# Antibody mutations against a helical patch of peptidyl-tRNA hydrolase

A tryptophan is the landmark of this site on peptidyl-tRNA hydrolase from *Staphylothermus marinus*. It shares a helical surface with other aromatic, aliphatic and charged side chains, and the binder facing it is an antibody Fv.

Target sequence: MLRNTEYKQVIIVRTDIKMSKGKLAVQVAHAAVSAAFEAYKKKREWFLEWWATGQKKIVVKGGSERDLLKYAEMAKKKDLPVAIIRDAGLTELPPNTLTAVGIGPGPSRKIDEITGDLKLL

Starting antibody: VH: EVQLVQSGAEVKKPGSSVKVSCKASGYTSPLTVIHWVRQAPGQGLEWIGEILVVVSYTKYNQKFKDRATLTVDKSTSTAYMELSSLRSEDTAVYYCARTDLLSPVLTPDVWGQGTLVTVSS VL: DIQMTQSPSSVSASVGDRVTITCKASQSVGLLLAWYQQKPGKSPKLLIYKGNNLYSGVPSRFSDSGSGTDFTLTISSLQPEDFATYFCQQYASTPLTFGGGTKVEIK

Co-folded model of the target and the binder:
């Protein structure tokens, strides 16, 4: 076996609203942790392989709330781990603002069917 | 080095319950999973379930989901397995074992000494 | 559930013999298979995990080969301390499941 299945996590961030670098970084972290825990619960093999191989993560530009919800729904239909992140609204955003969607960990090719055309952040 | 020390042997009547303890001595990882596995006399090993200690998230073998309860007391570093409605076929040695998700070894690697539970009328 | 079928159930061997034990999963477990050694009255001890990774303190005479559904544990030159029962175990999905065991006995 010359290659193993590559596993990754993709975090799609909202780009039609303004977030400071710090706020954005925290929202990405929330998405990464929450989606990883979904994988631990439901996709044990994908989680363990991703966990053991460096936890590869990619952050991409997603657009509007409607766009992010569309990507989340596409991921659910493919039986991928998904986390939708809404900010508590403590400082710079209204309460319950959708900020990010985490997809995976899962097979890179399967995730690319959803996010492969999105631009890197 | 972590050690797992279990409570002593128990003799129980059918229909009763047993609660086996598993105390960790030494350092415990913040991402510790405690597994419970039993072995009937002269038989193989049977996984009962696991608990992710940090959030008390449990998974059960479906065979035991109605009778087994896994808990943890973080203040004493002690995990518990309770098995109710005992039958004679529940006579076995019950092991706890741990996985440290922060290590490269993502399967049970440290095992308790075992607790003999005998169910007889 | 992933069923693990282990063979043979027992083997008689002499010190110095090469011993092989096979383990078959009812569906692919990738490389997420482990081998344990158990002596009478003792808890299982991990020997090998994920591919051919030897657990700390395990002698190099133990090795694993295979992937997916078919795996083999090899003891290249059996030593007196190796007379025990050996189990495979998959950890790709819950419930974690074990093979039925192979008892390695003195011939």
């Amino acid at each position: 076996m010359l290659r193993n299945t590559e596993y990754k996590q993709v975090i799609i961030v909202r780009t039609d609203i303004k977030m400071s670098k710090g706020k954005l970084a925290v929202q990405v972290a929330h998405a990464a942790v929450s989606a990883a825990f979904e994988a631990y619960k439901k996709k044990r093999e994908w989680f363990l392989e991703w966990w053991a191989t460096g936890q590869k993560k990619i952050v991409v530009k997603g657009g509007s709330e409607r766009d992010l919800l569309k990507y989340a729904e596409m991921a659910k239909k493919k039986d991928l781990p998904v986390a939708i992140i809404r900010d508590a609204g403590l400082t710079e955003l209204p309460p319950n603002t959708l900020t990010a969607v985490g997809i995976g960990p899962g097979p890179s090719r399967k995730i690319d069917e959803i996010t492969g055309d999105l631009k890197l952040l | 080095e972590v050690q797992l020390v279990q409570s002593g042997a128990e003799v129980k009547k059918p229909g009763s319950s047993v609660k086996v303890s598993c105390k960790a001595s030494g350092y415990t990882s913040p991402l510790t999973v405690i597994h419970w596995v039993r072995q009937a006399p002269g038989q193989g090993l049977e996984w009962i379930g696991e608990i992710l200690v940090v959030v008390s998230y449990t998974k059960y073998n479906q065979k035991f989901k109605d009778r087994a309860t896994l808990t943890v007391d973080k203040s004493t570093s002690t995990a518990y397995m309770e098995l109710s409605s005992l039958r004679s076929e529940d006579t076995a040695v019950y092991y706890c074992a741990r996985t440290d998700l922060l290590s490269p070894v993502l399967t049970p690697d440290v095992w308790g000494q075992g607790t003999l539970v005998t169910v007889s009328s | 559930d992933i069923q693990m079928t282990q063979s043979p159930s027992s083997v008689s061997a002499s010190v110095g013999d090469r011993v092989t034990i096979t383990c078959k999963a009812s569906q692919s477990v990738g490389l997420l298979l482990a081998w344990y050694q158990q002596k009478p009255g003792k808890s299982p001890k991990l020997l090998i995990y994920k591919g051919n990774n030897l657990y700390s303190g395990v002698p190099s005479r133990f090795s694993d080969s295979g992937s997916g559904t078919d795996f083999t544990l090899t003891i290249s030159s059996l030593q007196p301390e190796d007379f025990a029962t050996y189990f495979c175990q998959q950890y790709a999905s819950t419930p974690l499941t074990f093979g039925g065991g192979t008892k390695v006995e003195i011939k």

All structures and binding effects described here come from computation, with no measurement behind them. Residues are numbered sequentially along each chain, not by an antibody scheme.

At the start, heavy-chain CDR-H2 covers target Phe37, Tyr40 and Lys41 and forms a salt bridge with Arg44. CDR-H1 and CDR-H3 meet target Trp51, while the light-chain loops reach target Arg44, Glu45, Leu48 and Glu49. Each variant is built on and compared with the incumbent, the best design so far.

## Heavy-chain Leu52→Val + Lys59→Tyr + light-chain Gly30→Tyr

This variant scores far below the starting design, which stays the incumbent. In CDR-H2, heavy-chain Leu52 originally rests on target Tyr40, and Lys59 hydrogen-bonds to the backbone of target Tyr40 and Lys41. Light-chain Gly30 in CDR-L1 grazes target Glu45. The mutant cannot be placed reliably, so its contacts offer no explanation.

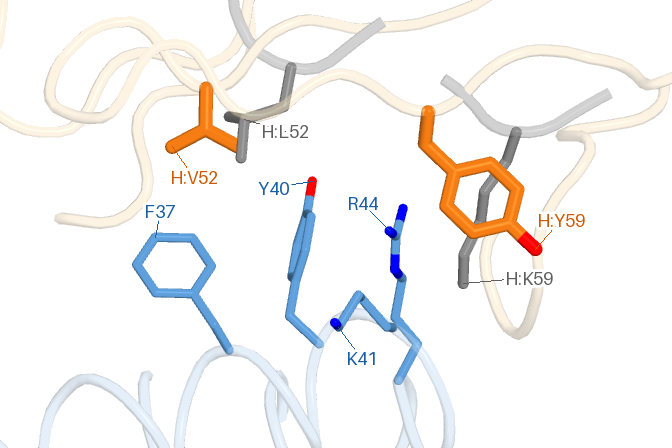
Heavy-chain Leu52→Val + Lys59→Tyr near target Phe37, Tyr40, Lys41 and Arg44, with old side chains gray, new ones orange and target residues blue. Dashes in these pictures mark polar contacts in a single prediction; a bond that most other predictions lack is treated as absent in the text.

## Light-chain Gly30→Ser + Lys50→Arg

The pair is predicted to boost binding and is carried forward. Light-chain Ser30 lies against target Glu45 and hydrogen-bonds to target Glu49. In CDR-L2, Arg50 keeps the lysine's salt bridge to that glutamate and also reaches target Ala52.

Nearby, the light-chain Leu31 backbone gains a hydrogen bond to target Glu49, although heavy-chain Leu31 leaves target Trp51. Extra donors around a carboxylate plausibly help, but neither mutation can be credited alone.

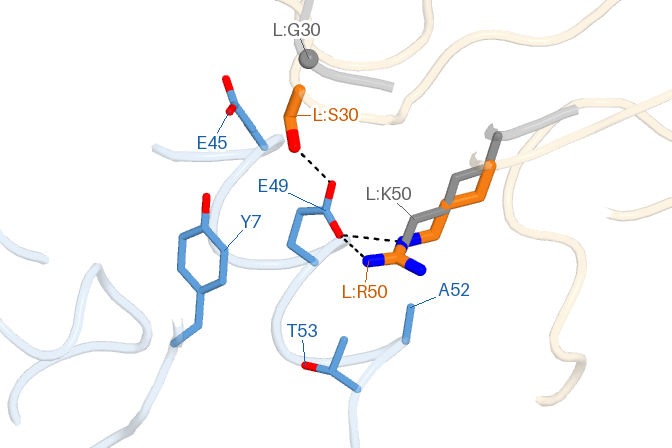
Light-chain Gly30→Ser + Lys50→Arg beside target Glu45, Glu49 and Ala52.

## Light-chain Leu32→Asn + Ala92→Asp

The modelled interaction gets much weaker, and the incumbent stands. Light-chain Leu32 in CDR-L1 spans target Glu45, Leu48 and Glu49, whereas asparagine retains only Leu48. Ala92 in CDR-L3 shares a backbone-to-backbone hydrogen bond with target Glu45; aspartate loses it and sets one negative charge beside another. The pose shifts, and CDR-H2 loses packing against target Phe37 and Tyr40. Repulsion and reduced nonpolar cover may both contribute.

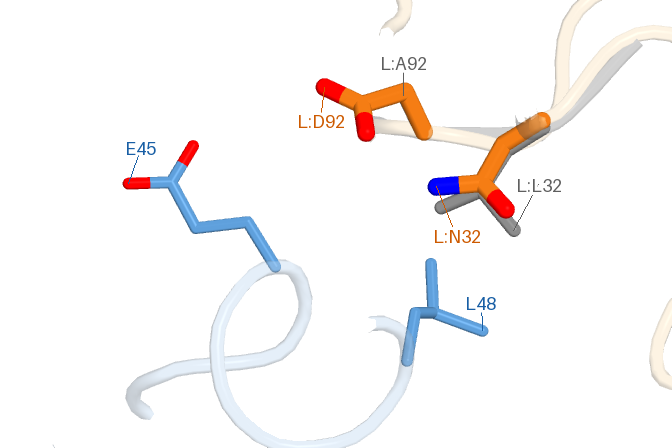
Light-chain Leu32→Asn + Ala92→Asp near target Glu45 and Leu48, with the old binder overlaid on the new pose.

## Heavy-chain His35→Tyr + light-chain Ser30→Asn

Predicted binding is essentially unchanged, and neither mutation is kept. Heavy-chain position 35 in CDR-H1 only brushes target Arg44 with either ring. Light-chain Asn30 hydrogen-bonds to target Tyr7 and Glu45 instead of Glu49, while the bonds from heavy-chain Glu50 to target Tyr40 and from light-chain Leu31 to target Glu49 disappear. Gains and losses appear to cancel.

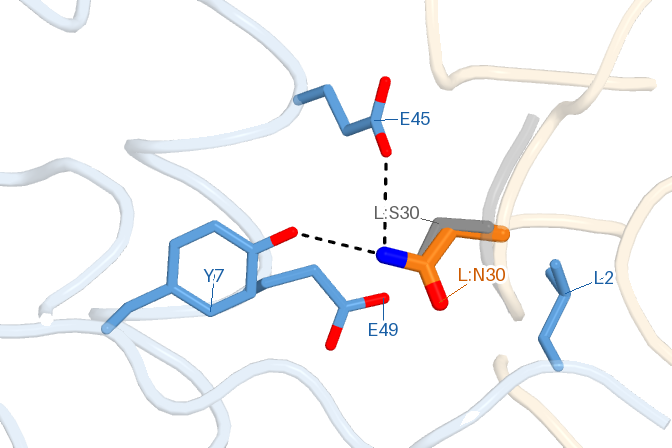
Light-chain Ser30→Asn among target Leu2, Tyr7, Glu45 and Glu49.

## Heavy-chain Tyr57→Phe + Leu106→Glu

This variant is expected to be a much weaker binder and is dropped. In CDR-H2, Phe57 preserves the tyrosine's contacts with target Phe37, Tyr40 and Lys41. In CDR-H3, Leu106 lies across target Leu48 and Trp51, but glutamate loses the tryptophan. Placing a charge against this nonpolar patch is probably costly, though the missing tyrosine hydroxyl may matter too.

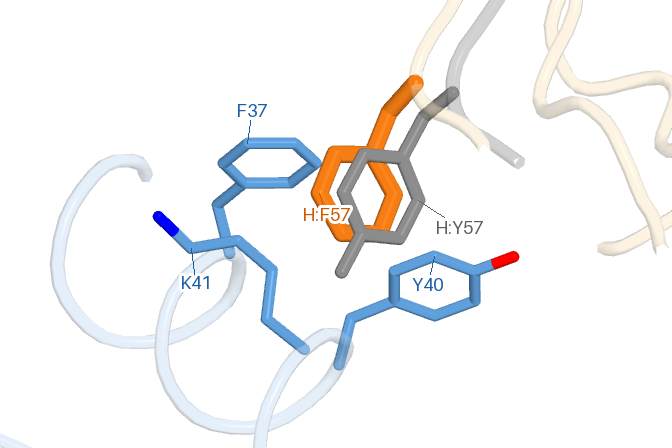
Heavy-chain Tyr57→Phe beside target Phe37, Tyr40 and Lys41.

## Heavy-chain Leu106→Glu + light-chain Leu32→Arg

The combination scores far below the incumbent and is discarded. Both original leucines touch target Leu48, and both replacements are charged. Stripping water from charged groups is expensive, which could explain the result, but there is no dependable model of the mutant complex to check.

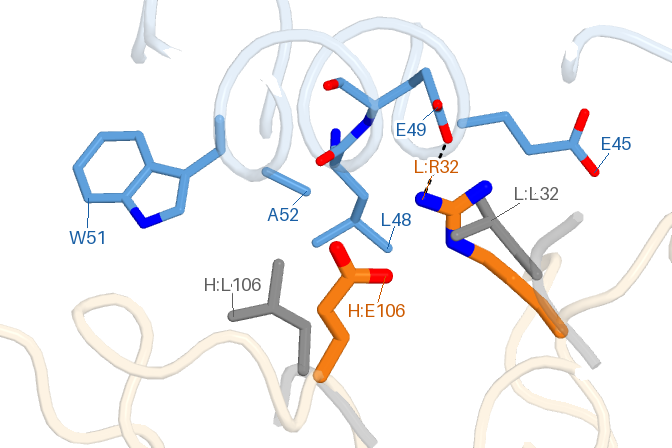
Heavy-chain Leu106→Glu + light-chain Leu32→Arg near target Glu45, Leu48, Glu49 and Trp51.

## Light-chain Arg50→Lys + Ala92→Val + Thr94→Val

Together these are predicted to diminish binding, so the incumbent holds. Light-chain Lys50 keeps the salt bridge to target Glu49 but gives up target Ala52. In CDR-L3, Val92 still touches target Glu45 without the backbone hydrogen bond, and Val94 only skims target Arg44, where threonine sat closely. Light-chain Ser30 also loses its hold on target Glu45 and Glu49, suggesting a poorer fit around the acidic pair.

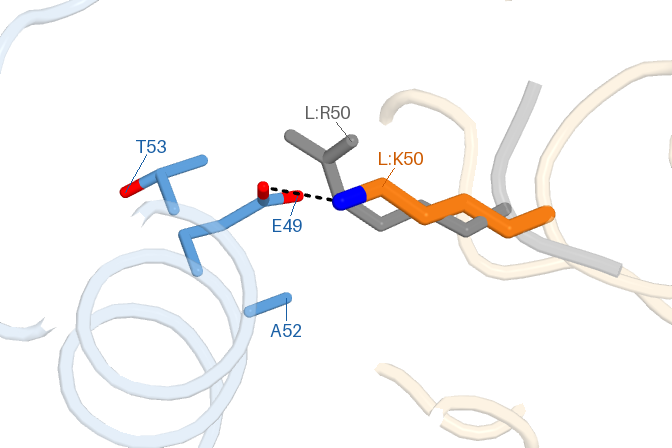
Light-chain Arg50→Lys with target Glu49, Ala52 and Thr53.

## Heavy-chain Tyr57→Phe + light-chain Leu32→Tyr

This variant is predicted to bind far more weakly and is set aside. Heavy-chain Phe57 again keeps the ring contacts. Light-chain Tyr32 stays on target Leu48 and hydrogen-bonds to target Glu49, but loses the leucine's packing against both glutamates. Elsewhere, the salt bridge between heavy-chain Glu50 and target Arg44 breaks. The larger light-chain residue may win local bonds at the expense of the wider fit.

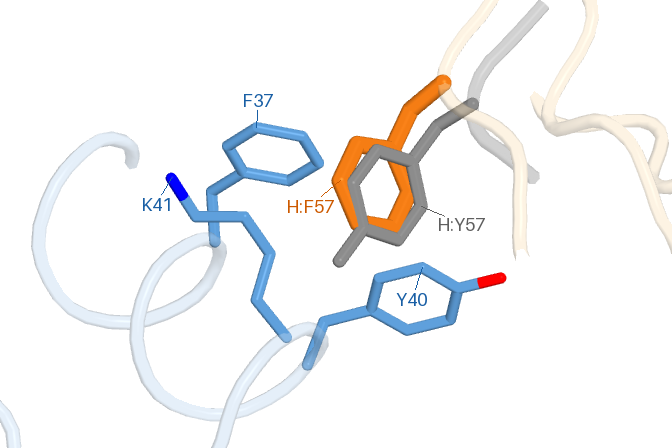
Heavy-chain Tyr57→Phe facing target Phe37, Tyr40 and Lys41.

## Heavy-chain Glu50→Phe + Leu106→Val + light-chain Ser30→Tyr

The result scores far below the incumbent, which is retained. Heavy-chain Glu50 in CDR-H2 normally pairs with target Arg44 and hydrogen-bonds to target Tyr40, and a phenylalanine side chain can do neither. The other mutations shorten the residue over target Trp51 and enlarge the one beside target Glu45. No trustworthy pose emerges, leaving the cause unresolved.

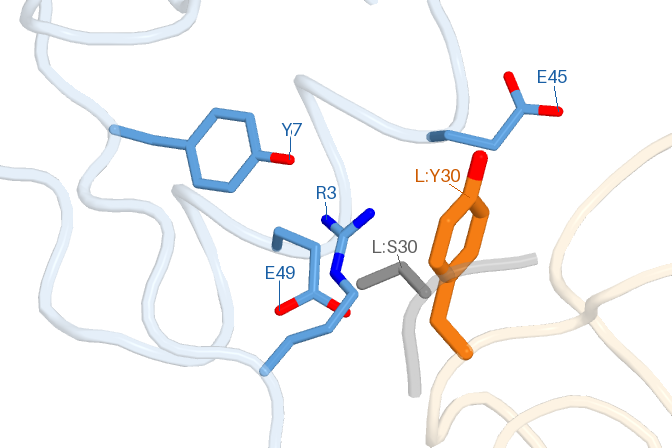
Light-chain Ser30→Tyr near target Arg3, Tyr7, Glu45 and Glu49.

## Heavy-chain Pro108→Leu + light-chain Thr94→Val

The modelled interaction gets stronger, and this variant becomes the incumbent. Heavy-chain position 108 in CDR-H3 has no persistent contact with the target before or after, and light-chain Val94 touches target Arg44 more lightly than threonine does. The contacts do not explain the gain. Replacing proline might let the loop settle differently, but that is conjecture.

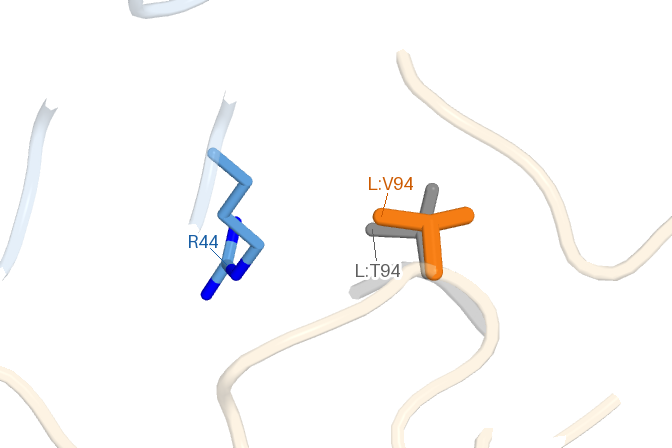
Light-chain Thr94→Val next to target Arg44.

## Heavy-chain Tyr57→Ile + light-chain Arg50→Lys + Ala92→Val

A much weaker binder is expected from this set, and it is not kept. Heavy-chain Ile57 reaches target Phe37 and Lys41 but misses Tyr40, perhaps because it lacks the ring's breadth. Light-chain Lys50 keeps its salt bridge but loses target Ala52, while Val92 preserves the backbone bond to target Glu45. Target Glu49 also loses its hydrogen bonds from light-chain Ser30 and Leu31, so both chains give up contacts.

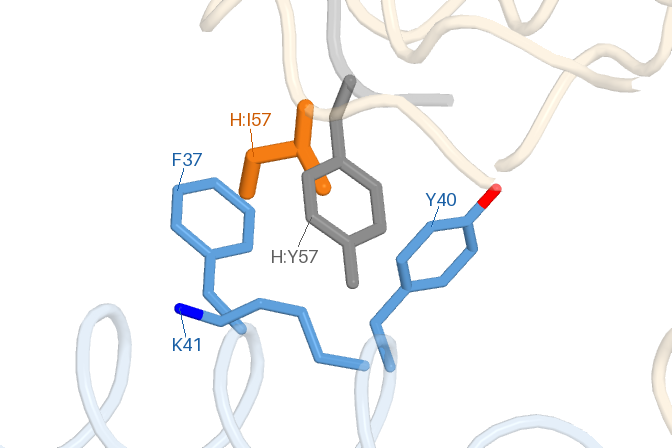
Heavy-chain Tyr57→Ile beside target Phe37, Tyr40 and Lys41.

## Light-chain Leu31→Asn + Ala92→Val

These mutations are predicted to diminish binding and are left behind. In CDR-L1, Asn31 only grazes target Asn4 and Glu49, losing the backbone hydrogen bond that leucine makes to the latter. Light-chain Val92 stays against target Glu45 but also loses its backbone bond. These losses may outweigh new heavy-chain packing around target Trp51.

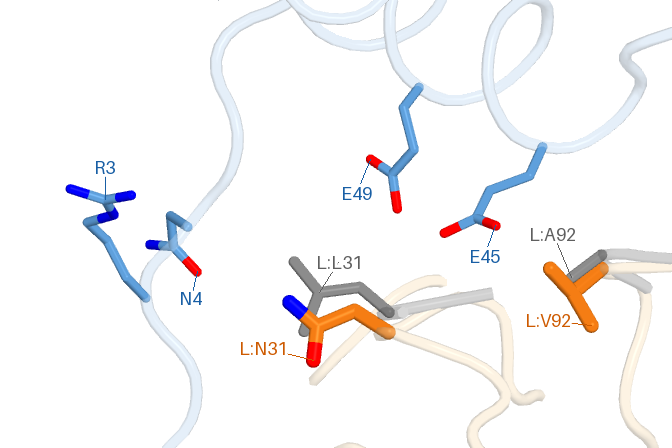
Light-chain Leu31→Asn + Ala92→Val with target Arg3, Asn4, Glu45 and Glu49.

## Heavy-chain Lys59→Ser + light-chain Leu31→Asp + Arg50→Lys

This variant scores slightly above the incumbent and replaces it. Heavy-chain Ser59 gives up the lysine's contacts with target Tyr40 but removes a positive charge near target Arg44. Light-chain Asp31 trades a backbone hydrogen bond for a like-charge approach to target Glu49, while light-chain Lys50 holds both the salt bridge and the contact with target Ala52.

Heavy-chain Leu101 in CDR-H3 now meets target Tyr40 as heavy-chain Leu52 leaves it. Relief of repulsion near the target arginine could tip the balance, but the evidence is mixed.

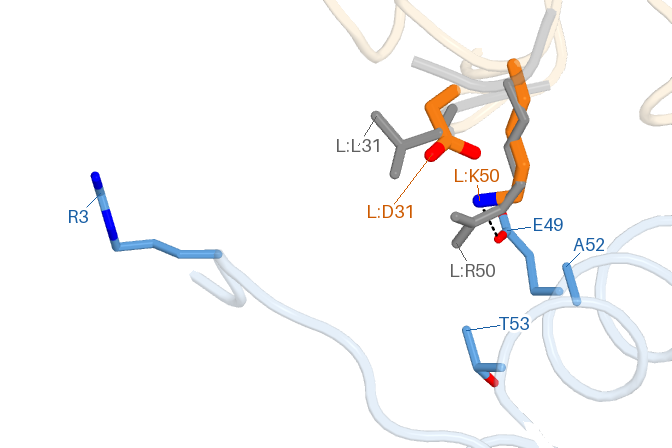
Light-chain Leu31→Asp + Arg50→Lys near target Arg3, Glu49, Ala52 and Thr53.

## Heavy-chain Tyr57→Asp + light-chain Leu32→Tyr + Ala92→Val

The modelled interaction gets far weaker, leaving the incumbent in place. Heavy-chain Asp57 abandons target Phe37, Tyr40 and Lys41 and sits near the like charge of target Glu38, probably a double penalty. Light-chain Tyr32 adds hydrogen bonds to target Glu49 and the Leu48 backbone but leaves Glu45, and Val92 keeps the alanine's contacts. The backbone bond from heavy-chain Leu101 to target Trp51 is lost.

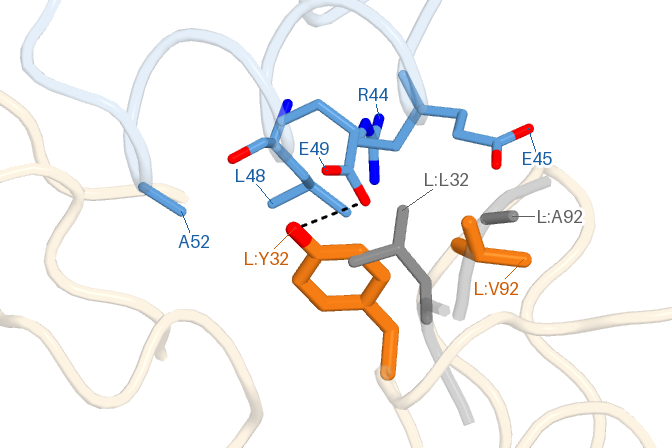
Light-chain Leu32→Tyr + Ala92→Val among target Arg44, Glu45, Leu48 and Glu49.

## Light-chain Ser30→Asn + Tyr91→Val

The antibody is predicted to bind more weakly with this pair, which is not adopted. Light-chain Asn30 again bonds to target Tyr7 and Glu45 instead of Glu49. In CDR-L3, Val91 makes a backbone hydrogen bond to target Arg44, which the tyrosine only brushes. However, heavy-chain Leu106 comes off target Leu48 and Trp51, and heavy-chain Leu101 off target Tyr40. The new polar contacts apparently cannot repay that nonpolar packing.

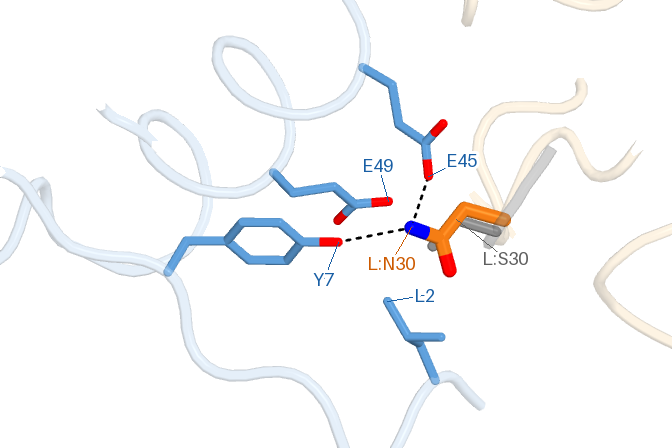
Light-chain Ser30→Asn with target Leu2, Tyr7, Glu45 and Glu49.

## Heavy-chain Tyr57→Ile + light-chain Asp31→Ser + Ala92→Val

This variant scores far below the incumbent and is dropped. Light-chain Ser31 removes the like charge near target Glu49 but makes no lasting contact, and Val92 keeps its backbone bond. Heavy-chain Ile57 again misses target Tyr40, heavy-chain Leu106 loses target Leu48, and light-chain Ser30 releases both target glutamates. Any electrostatic relief seems small beside these losses.

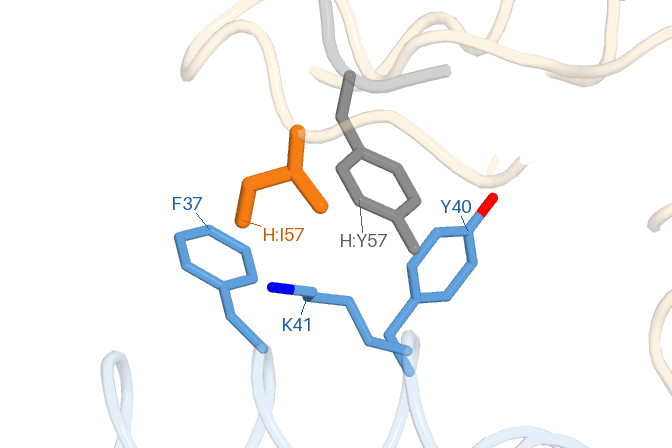
Heavy-chain Tyr57→Ile facing target Phe37, Tyr40 and Lys41.

## The resulting design

The best design carries heavy-chain Lys59→Ser + Pro108→Leu and light-chain Gly30→Ser + Leu31→Asp + Thr94→Val, with light-chain position 50 back at lysine. It is predicted to bind far more tightly than the start, and its interface is modelled with confidence.

Final sequence: VH: EVQLVQSGAEVKKPGSSVKVSCKASGYTSPLTVIHWVRQAPGQGLEWIGEILVVVSYTSYNQKFKDRATLTVDKSTSTAYMELSSLRSEDTAVYYCARTDLLSPVLTLDVWGQGTLVTVSS VL: DIQMTQSPSSVSASVGDRVTITCKASQSVSDLLAWYQQKPGKSPKLLIYKGNNLYSGVPSRFSDSGSGTDFTLTISSLQPEDFATYFCQQYASVPLTFGGGTKVEIK

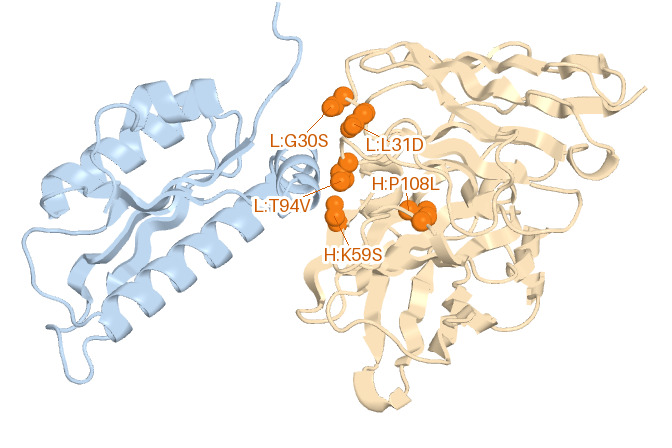
The whole final complex, with the target pale blue, the binder pale orange and side chains that differ from the start as orange spheres.

## What this target wants

The predictions favor nonpolar cover for the target's hydrophobic residues: heavy-chain Tyr57 over target Phe37 and Tyr40, heavy-chain Leu106 over target Leu48 and Trp51, and light-chain Leu32 against target Leu48. Every variant replacing one of these scores far below its incumbent, although none changes that residue alone.

Around this core, they favor matched polar partners. Heavy-chain Glu50 supplies an acid for target Arg44, while target Glu49 takes a lysine or arginine at light-chain position 50 and a small donor such as light-chain Ser30. Alanine appears to suit light-chain position 92, where the backbone bonds to target Glu45; every variant with valine or aspartate there scores lower, even when that bond survives.

The predictions argue against charges over target Leu48 and Trp51, and against acids at heavy-chain position 57 or light-chain position 92, although light-chain Asp31 shows that a like charge can be tolerated. They also disfavor new hydrogen bonds gained at the cost of nonpolar packing.